# A nanobody against a NIPSNAP domain-containing protein

The target is a NIPSNAP domain-containing protein from a Saprospiraceae bacterium.

Target sequence: MYIARDTFHIQFGAFKNVLPGLRAAISQNLFPAAGTKILTDFTGESYRIIIEMQFNTLAEYENMLVNGMKDPAWQAWYEGFKPHVKSSNRELLKLIEM

Starting nanobody: QVQLQESGGGLVQAGGSLRLSCAASGNSLSKWIAGWYRQAPGKEREFVAGILEEFTMYADSVKGRFTISRDNAKNTVYLQMNSLKPEDTAVYYCAAFEPRKGLEYWGQGTQVTVSS

Computed backbone of the complex, before any changes:
């Protein structure tokens, strides 16, 4: 099980612009990966939106990167989201089985 | 089961304006992603503008010049194109998506030609 974590640093004052877009993306299932979570900072560095998606295999993750980005619906949504983003980083994490 | 009909294309001088319309029939698009794509000769089709409920989306190349809007009562999506440039010359396609159902519809396209 893998977690892809995208951390988006949102432009100052742009949170009100981003939240409607995130709500819309969820309602349209634009993040179809299992266990998708959208988080914001509670403490620490402010103006973060964190999107976590779960994948069973690395192949599933690679397929999402290659084919997901070609989806016209996702592309349209992302064009409305990215202007509010100052910077972003991505981590791919492996879930430890306990 | 959804049909999309574009209108409002034509020939315009650089710096001019056009308003494109996309009338939908067969289903209400009020909750769908709707938008405009364009394809210039010898180039791949590219995203121009989109709307999902109140959330609007623009390609960088048109931001500040183009405005997308929707009239749900008329089931119609509009693209107001201002400050047109020769590089905006393309066939403009209306598109509508319902990703939850895997539905994707395209119009036939309308030609926009911007002369210098």
């Amino acid at each position: 099980m893998y977690i892809a974590r995208d951390t988006f640093h949102i432009q100052f004052g742009a949170f009100k612009n981003v939240l409607p877009g995130l709500r819309a993306a969820i309602s349209q299932n634009l993040f179809p990966a299992a266990g998708t979570k959208i988080l914001t900072d509670f403490t620490g560095e402010s103006y973060r939106i964190i999107i976590e998606m779960q994948f069973n295999t690395l192949a599933e993750y690679e397929n999402m990167l290659v084919n997901g980005m070609k989806d016209p619906a996702w592309q349209a949504w992302y064009e409305g989201f990215k202007p509010h983003v100052k910077s972003s980083n991505r981590e791919l994490l492996k879930l430890i089985e306990m | 089961q959804v049909q999309l009909q574009e209108s409002g294309g034509g020939l315009v001088q650089a710096g001019g304006s056009l308003r494109l319309s996309c009338a939908a029939s067969g289903n209400s698009l009020s909750k769908w992603i709707a938008g405009w794509y364009r394809q210039a000769p010898g180039k791949e089709r590219e995203f121009v503008a989109g709307i999902l409920e109140e959330f609007t989306m623009y390609a960088d190349s048109v931001k500040g010049r183009f405005t997308i809007s929707r009239d749900n009562a008329k089931n119609t999506v509009y693209l107001q194109m201002n400050s047109l440039k020769p590089e905006d010359t393309a066939v403009y396609y209306c598109a509508a998506f319902e990703p939850r159902k895997g539905l994707e519809y395209w119009g036939q396209g309308t030609q926009v030609t911007v002369s210098s």

Residues are numbered sequentially along each chain. All structures here are models, and every effect on binding is a prediction drawn from them.

The starting binder lies across two largely helical stretches of the target. Its CDR2 residues L52, F55 and M57 cover target G21, A24, Q28, A76, W77 and G80. Binder I33, Y37, F47 and F97 rest around target P72, A73 and A76, while binder K31, P99 and R100 gather at target Q28.

## CDR2 and the neighbouring loops

Problem: What does M57Y do in the binder's CDR2?

Solution: It is predicted to impair binding. Methionine lies against target A76, W77 and G80, whereas the tyrosine variant has no reliable placement. A rigid ring may fit poorly where a flexible chain can follow the helix.

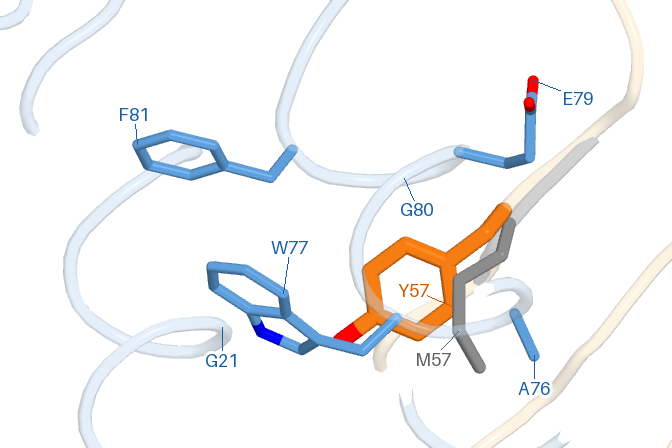
M57Y overlaid on the earlier pose near target A76, W77 and G80, with the old side chain gray, the new one orange and target residues blue. Throughout, dashed lines are the polar contacts of just the one model drawn; the text counts only contacts that most of the models share.

Problem: How does K31F+L52Y+F97V, one swap in each CDR, fare?

Solution: Computed binding goes down. Originally, binder K31 hydrogen-bonds through its backbone to target Q28, L52 touches target A24 and Q28, and F97 covers target P72 and A73. The variant's position is uncertain, and no single swap can be blamed.

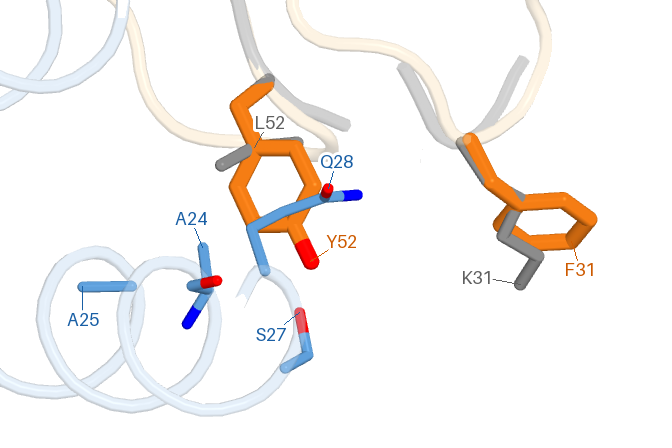
L52Y and K31F overlaid on the earlier pose near target A24, S27 and Q28.

Problem: What follows from F55S in CDR2?

Solution: The variant is predicted to bind worse. Phenylalanine covers target G21, W77 and G80, but with serine the model finds no convincing arrangement. Glycines leave room on a helix surface, which a small polar side chain probably cannot fill.

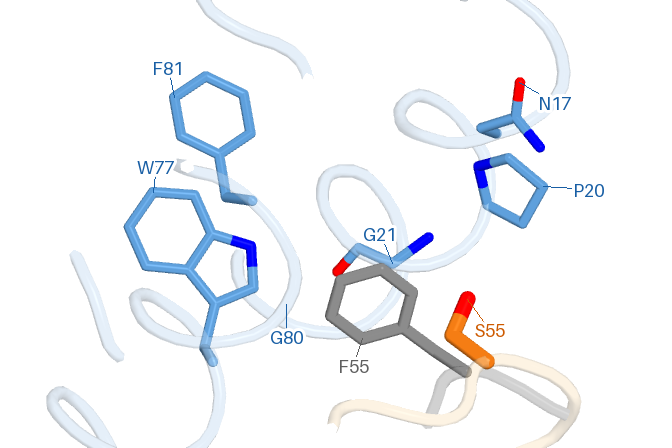
F55S beside target G21, W77 and G80.

## CDR3 and CDR1

Problem: What is the effect of P99A in CDR3?

Solution: It is predicted to improve binding and is kept. Proline touches target Q28 and L30. Alanine gives up L30 but stays against Q28 and adds a backbone hydrogen bond to it, while binder I33 and E98 also gain contact with Q28. Removing the proline ring frees a backbone NH and may let the loop settle.

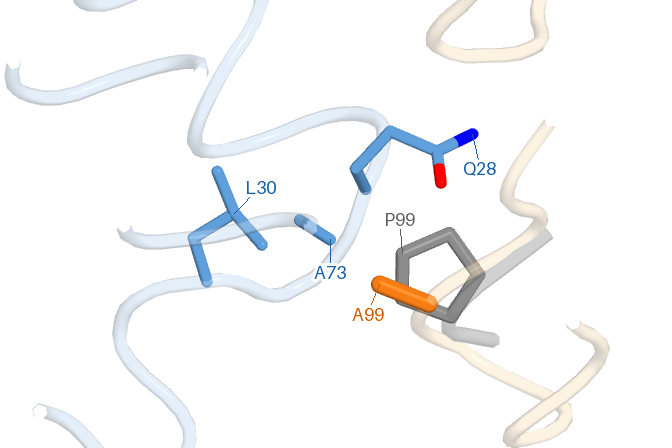
P99A beside target Q28, L30 and A73.

Problem: With A99 in place, what does I33L do in CDR1?

Solution: Computed binding goes up, and the swap carries forward. Isoleucine meets target Q28 and A73, whereas leucine meets A73 and A76. Binder Y37 and W106 pick up packing against target P72, and F55 against target P20, though binder E98 loses its hydrogen bond to Q28. Leucine's different branching may seat the whole face better.

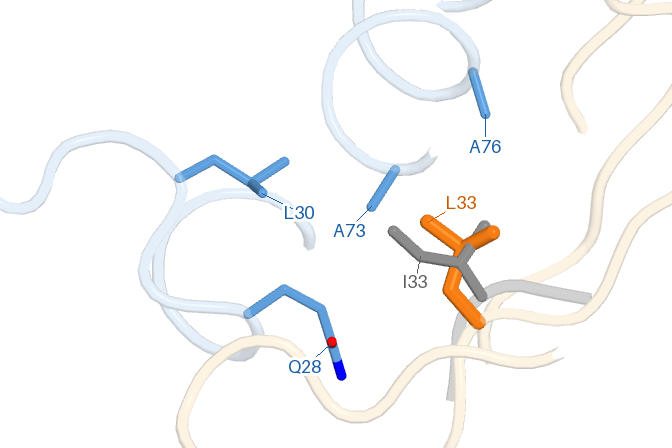
I33L beside target Q28, A73 and A76.

Problem: How does the same position respond to L33Y?

Solution: The variant is a far poorer predicted binder. Leucine's fit against target A73 and A76 gives way to an uncertain binding mode, suggesting that tyrosine is too bulky here.

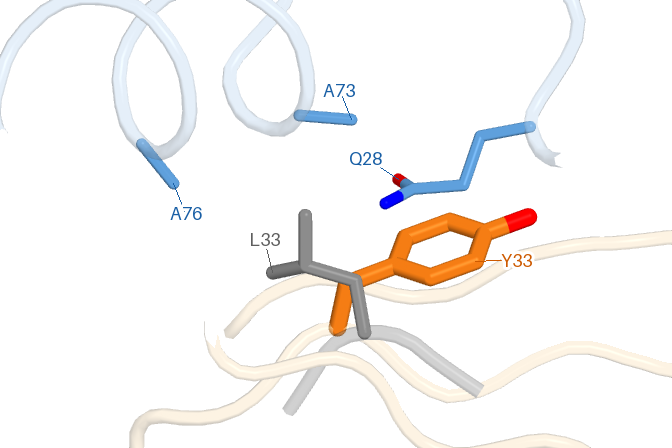
L33Y beside target Q28, A73 and A76.

## The hydrophobic face

Problem: What happens with F97L in CDR3?

Solution: Predicted binding is about the same, and F97 stays. Both side chains rest on target P72 and A73, so this patch seems to need hydrophobic cover more than an aromatic ring.

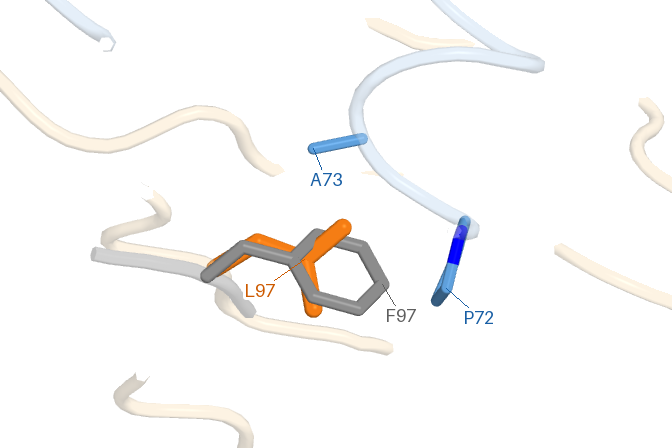
F97L beside target P72 and A73.

Problem: What does F55Y do in CDR2?

Solution: Computed binding hardly moves, so the swap is dropped. Tyrosine retains target P20, G21 and A24 and trades packing on W77 and G80 for a hydrogen bond to the G80 backbone. Binder M57 also loses target W77. The gain and losses may cancel.

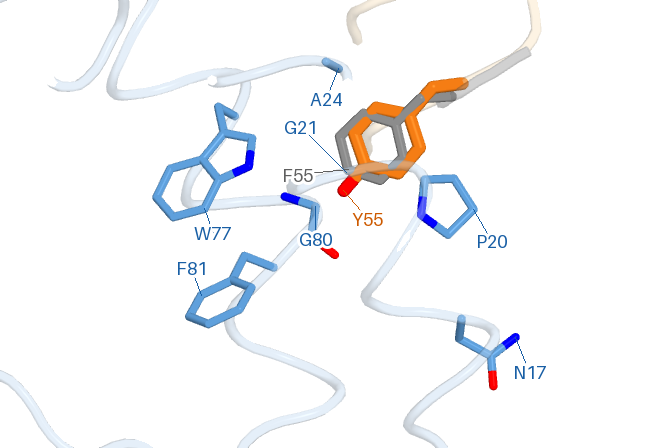
F55Y beside target P20, G21, A24, W77 and G80.

Problem: How does W32I+F97Q+A99I, spanning CDR1 and CDR3, fare?

Solution: It is predicted to diminish binding sharply. Beforehand, binder W32 only grazes target Q28, F97 covers target P72 and A73, and A99 touches and hydrogen-bonds to Q28. Afterwards, no dependable pose emerges. Lost hydrophobic cover or crowding could contribute, but this step cannot separate them.

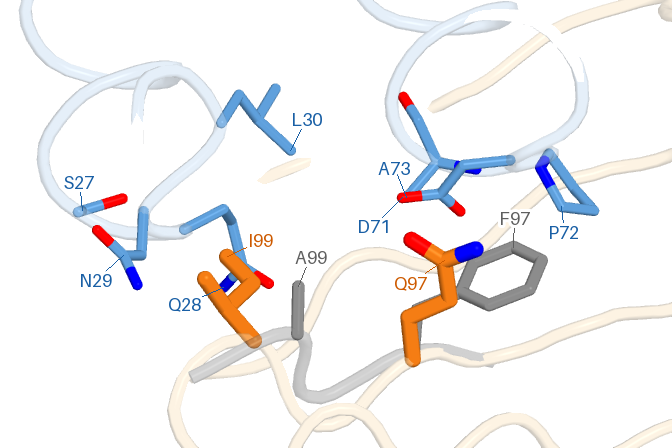
F97Q and A99I overlaid on the earlier pose near target Q28, P72 and A73.

Problem: What does M57Y do in CDR2 now that A99 and L33 are present?

Solution: Computed binding goes down steeply. Methionine still lies on target A76, W77 and G80, and the tyrosine variant again cannot be placed with confidence. The apparent mismatch persists in both backgrounds.

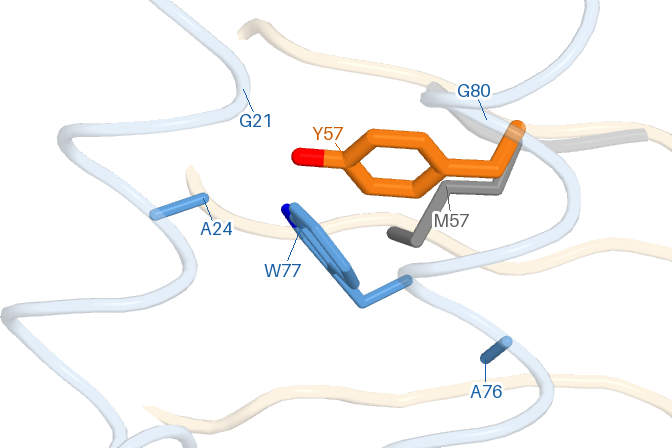
M57Y overlaid on the earlier pose near target A76, W77 and G80.

Problem: What comes of L33T in CDR1?

Solution: The variant is predicted to bind much worse. Threonine loses leucine's contacts with target A73 and A76 and merely brushes Q28, while binder F55 loses target A24. Taken with isoleucine and tyrosine, this suggests the site suits a medium-sized aliphatic chain.

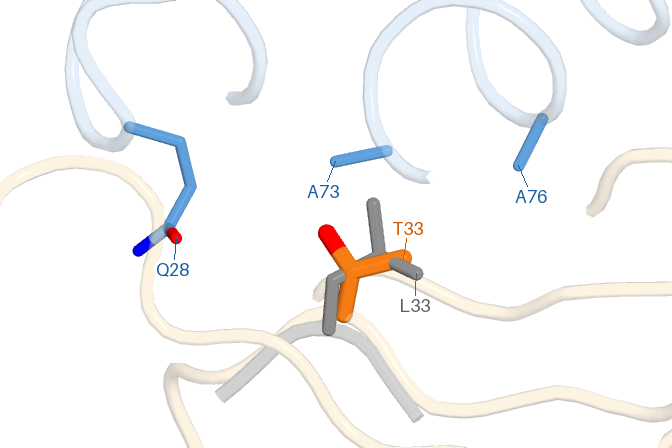
L33T beside target Q28, A73 and A76.

Problem: How does F55W affect the design in CDR2?

Solution: It is predicted to boost binding and joins A99 and L33 in the best design so far. Tryptophan touches the same target residues as phenylalanine (P20, G21, A24, W77 and G80), and binder M57 loses target W77. These contacts do not explain the gain, though the broader ring may fill the space over the glycines more fully.

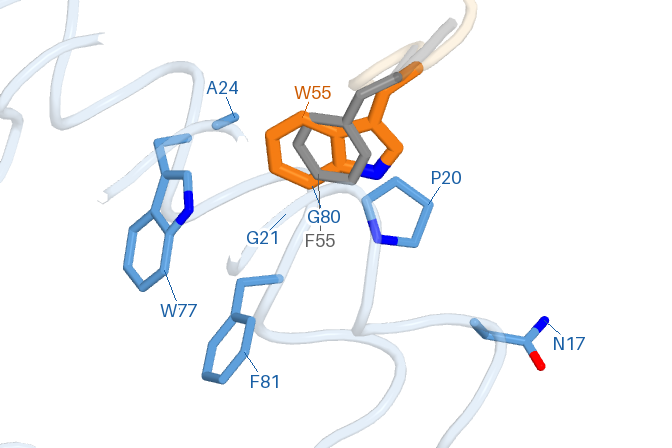
F55W beside target P20, G21, A24, W77 and G80.

## The edges of the interface

Problem: What does K31T do in CDR1?

Solution: Predicted binding is essentially unchanged, and K31 stays. The hydrogen bond to target Q28 survives, as might be expected for one made by the binder's backbone.

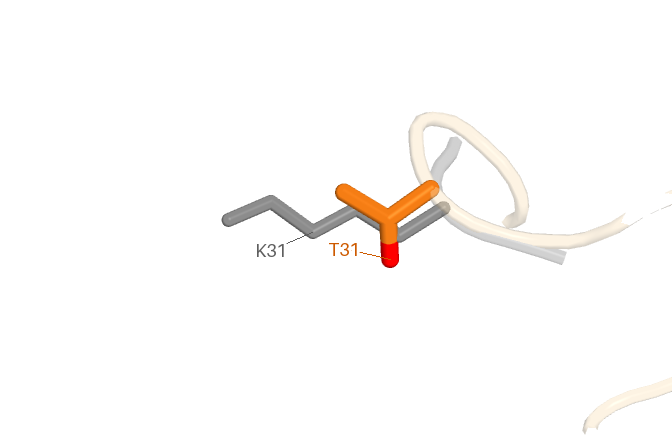
K31T, with no target residue close enough to be drawn.

Problem: What about Y58H in CDR2?

Solution: Computed binding holds roughly level, and Y58 stays. Either ring only skims target E79, so there is probably little to gain or lose.

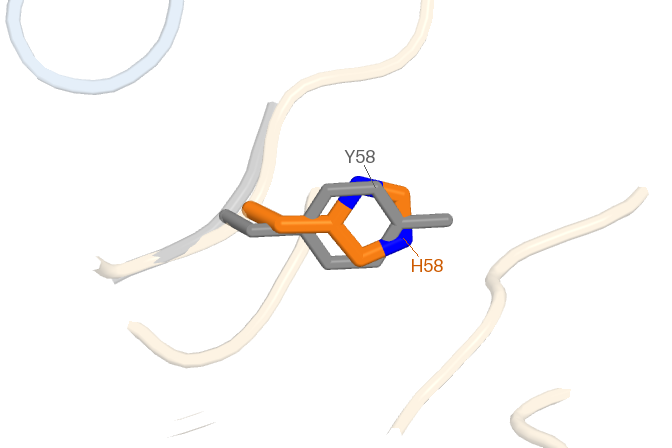
Y58H, with no target residue close enough to be drawn.

Problem: How does E54T+A99T+G102R, across CDR2 and CDR3, fare?

Solution: This is a much poorer predicted binder. Binder position 54 makes no lasting contact either way. T99 exchanges alanine's packing on target Q28 for a hydrogen bond to that residue's backbone and contact with target L30. Where G102 has no stable partner, arginine forms a salt bridge with target D71 and a hydrogen bond to the target N29 backbone.

Elsewhere, binder E53 gains target S27 and W55 gains target N17 and F81, but W55 loses target P20 and Y37 stops packing on target P72. The pose may have shifted unfavorably despite the extra polar bonds, and no one swap can be singled out.

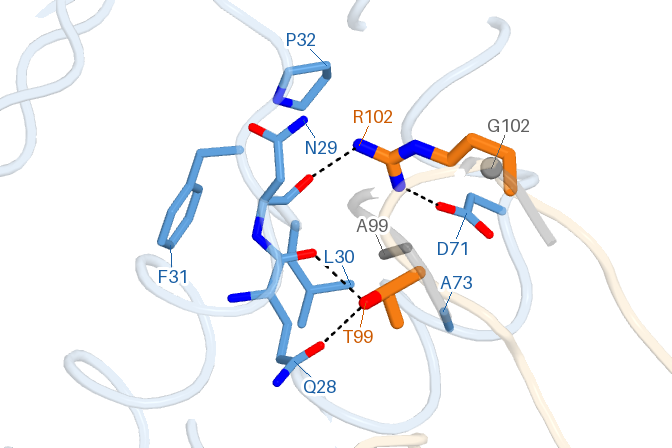
A99T and G102R beside target Q28, N29, L30 and D71.

Problem: What is the effect of K31S+R100T+E104V, across CDR1 and CDR3?

Solution: The variant is predicted to bind better, and all three swaps are kept. Binder K31's hydrogen bond to target Q28 disappears, as does R100's to the target S27 backbone, and L33 loses target A76. None of the new residues holds a consistent contact. Replacing binder E104 removes a negative charge near target D71, which may relieve repulsion, but the credit belongs to the group.

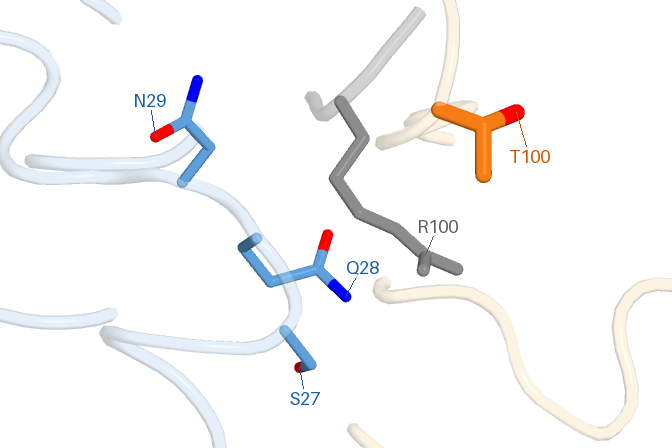
R100T beside target S27, Q28 and N29.

## What the target wants from a binder

The best design overall carries K31S+I33L+F55W+P99A+R100T+E104V. It is predicted to bind far better than the start, with moderate confidence in the modelled interface.

Final sequence: QVQLQESGGGLVQAGGSLRLSCAASGNSLSSWLAGWYRQAPGKEREFVAGILEEWTMYADSVKGRFTISRDNAKNTVYLQMNSLKPEDTAVYYCAAFEATKGLVYWGQGTQVTVSS

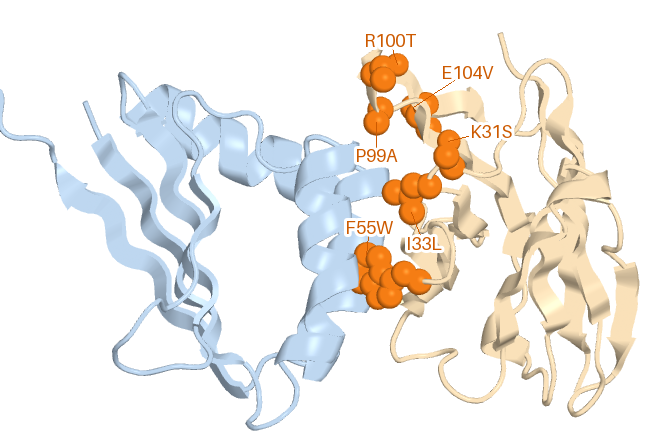
The whole final complex, with the target pale blue, the binder pale orange and side chains that differ from the start as orange spheres.

The predictions favor a mostly hydrophobic face fitted to the target's helices. Binder position 55 does best with a large aromatic, tryptophan, over target P20, G21, A24, W77 and G80. Position 33 prefers leucine against target A73, and position 57 prefers methionine to tyrosine along target A76 and G80. Position 97 accepts phenylalanine or leucine on target P72 and A73, and position 99 favors alanine over proline beside target Q28.

Binder Y37 and W106 against target P72, F47 against target Q75, A76 and E79, and L52 against target A24 complete the face, though none is tested alone. Binder D60, also untested, forms a salt bridge with target K82 while sitting near the like-charged E79.

The predictions argue against tyrosine at binder position 33 or 57, threonine at 33 and serine at 55. Edge positions 31 and 58 appear more tolerant. An acidic residue near target D71 may be worth avoiding, but added hydrogen bonds and salt bridges do not by themselves ensure better predicted binding.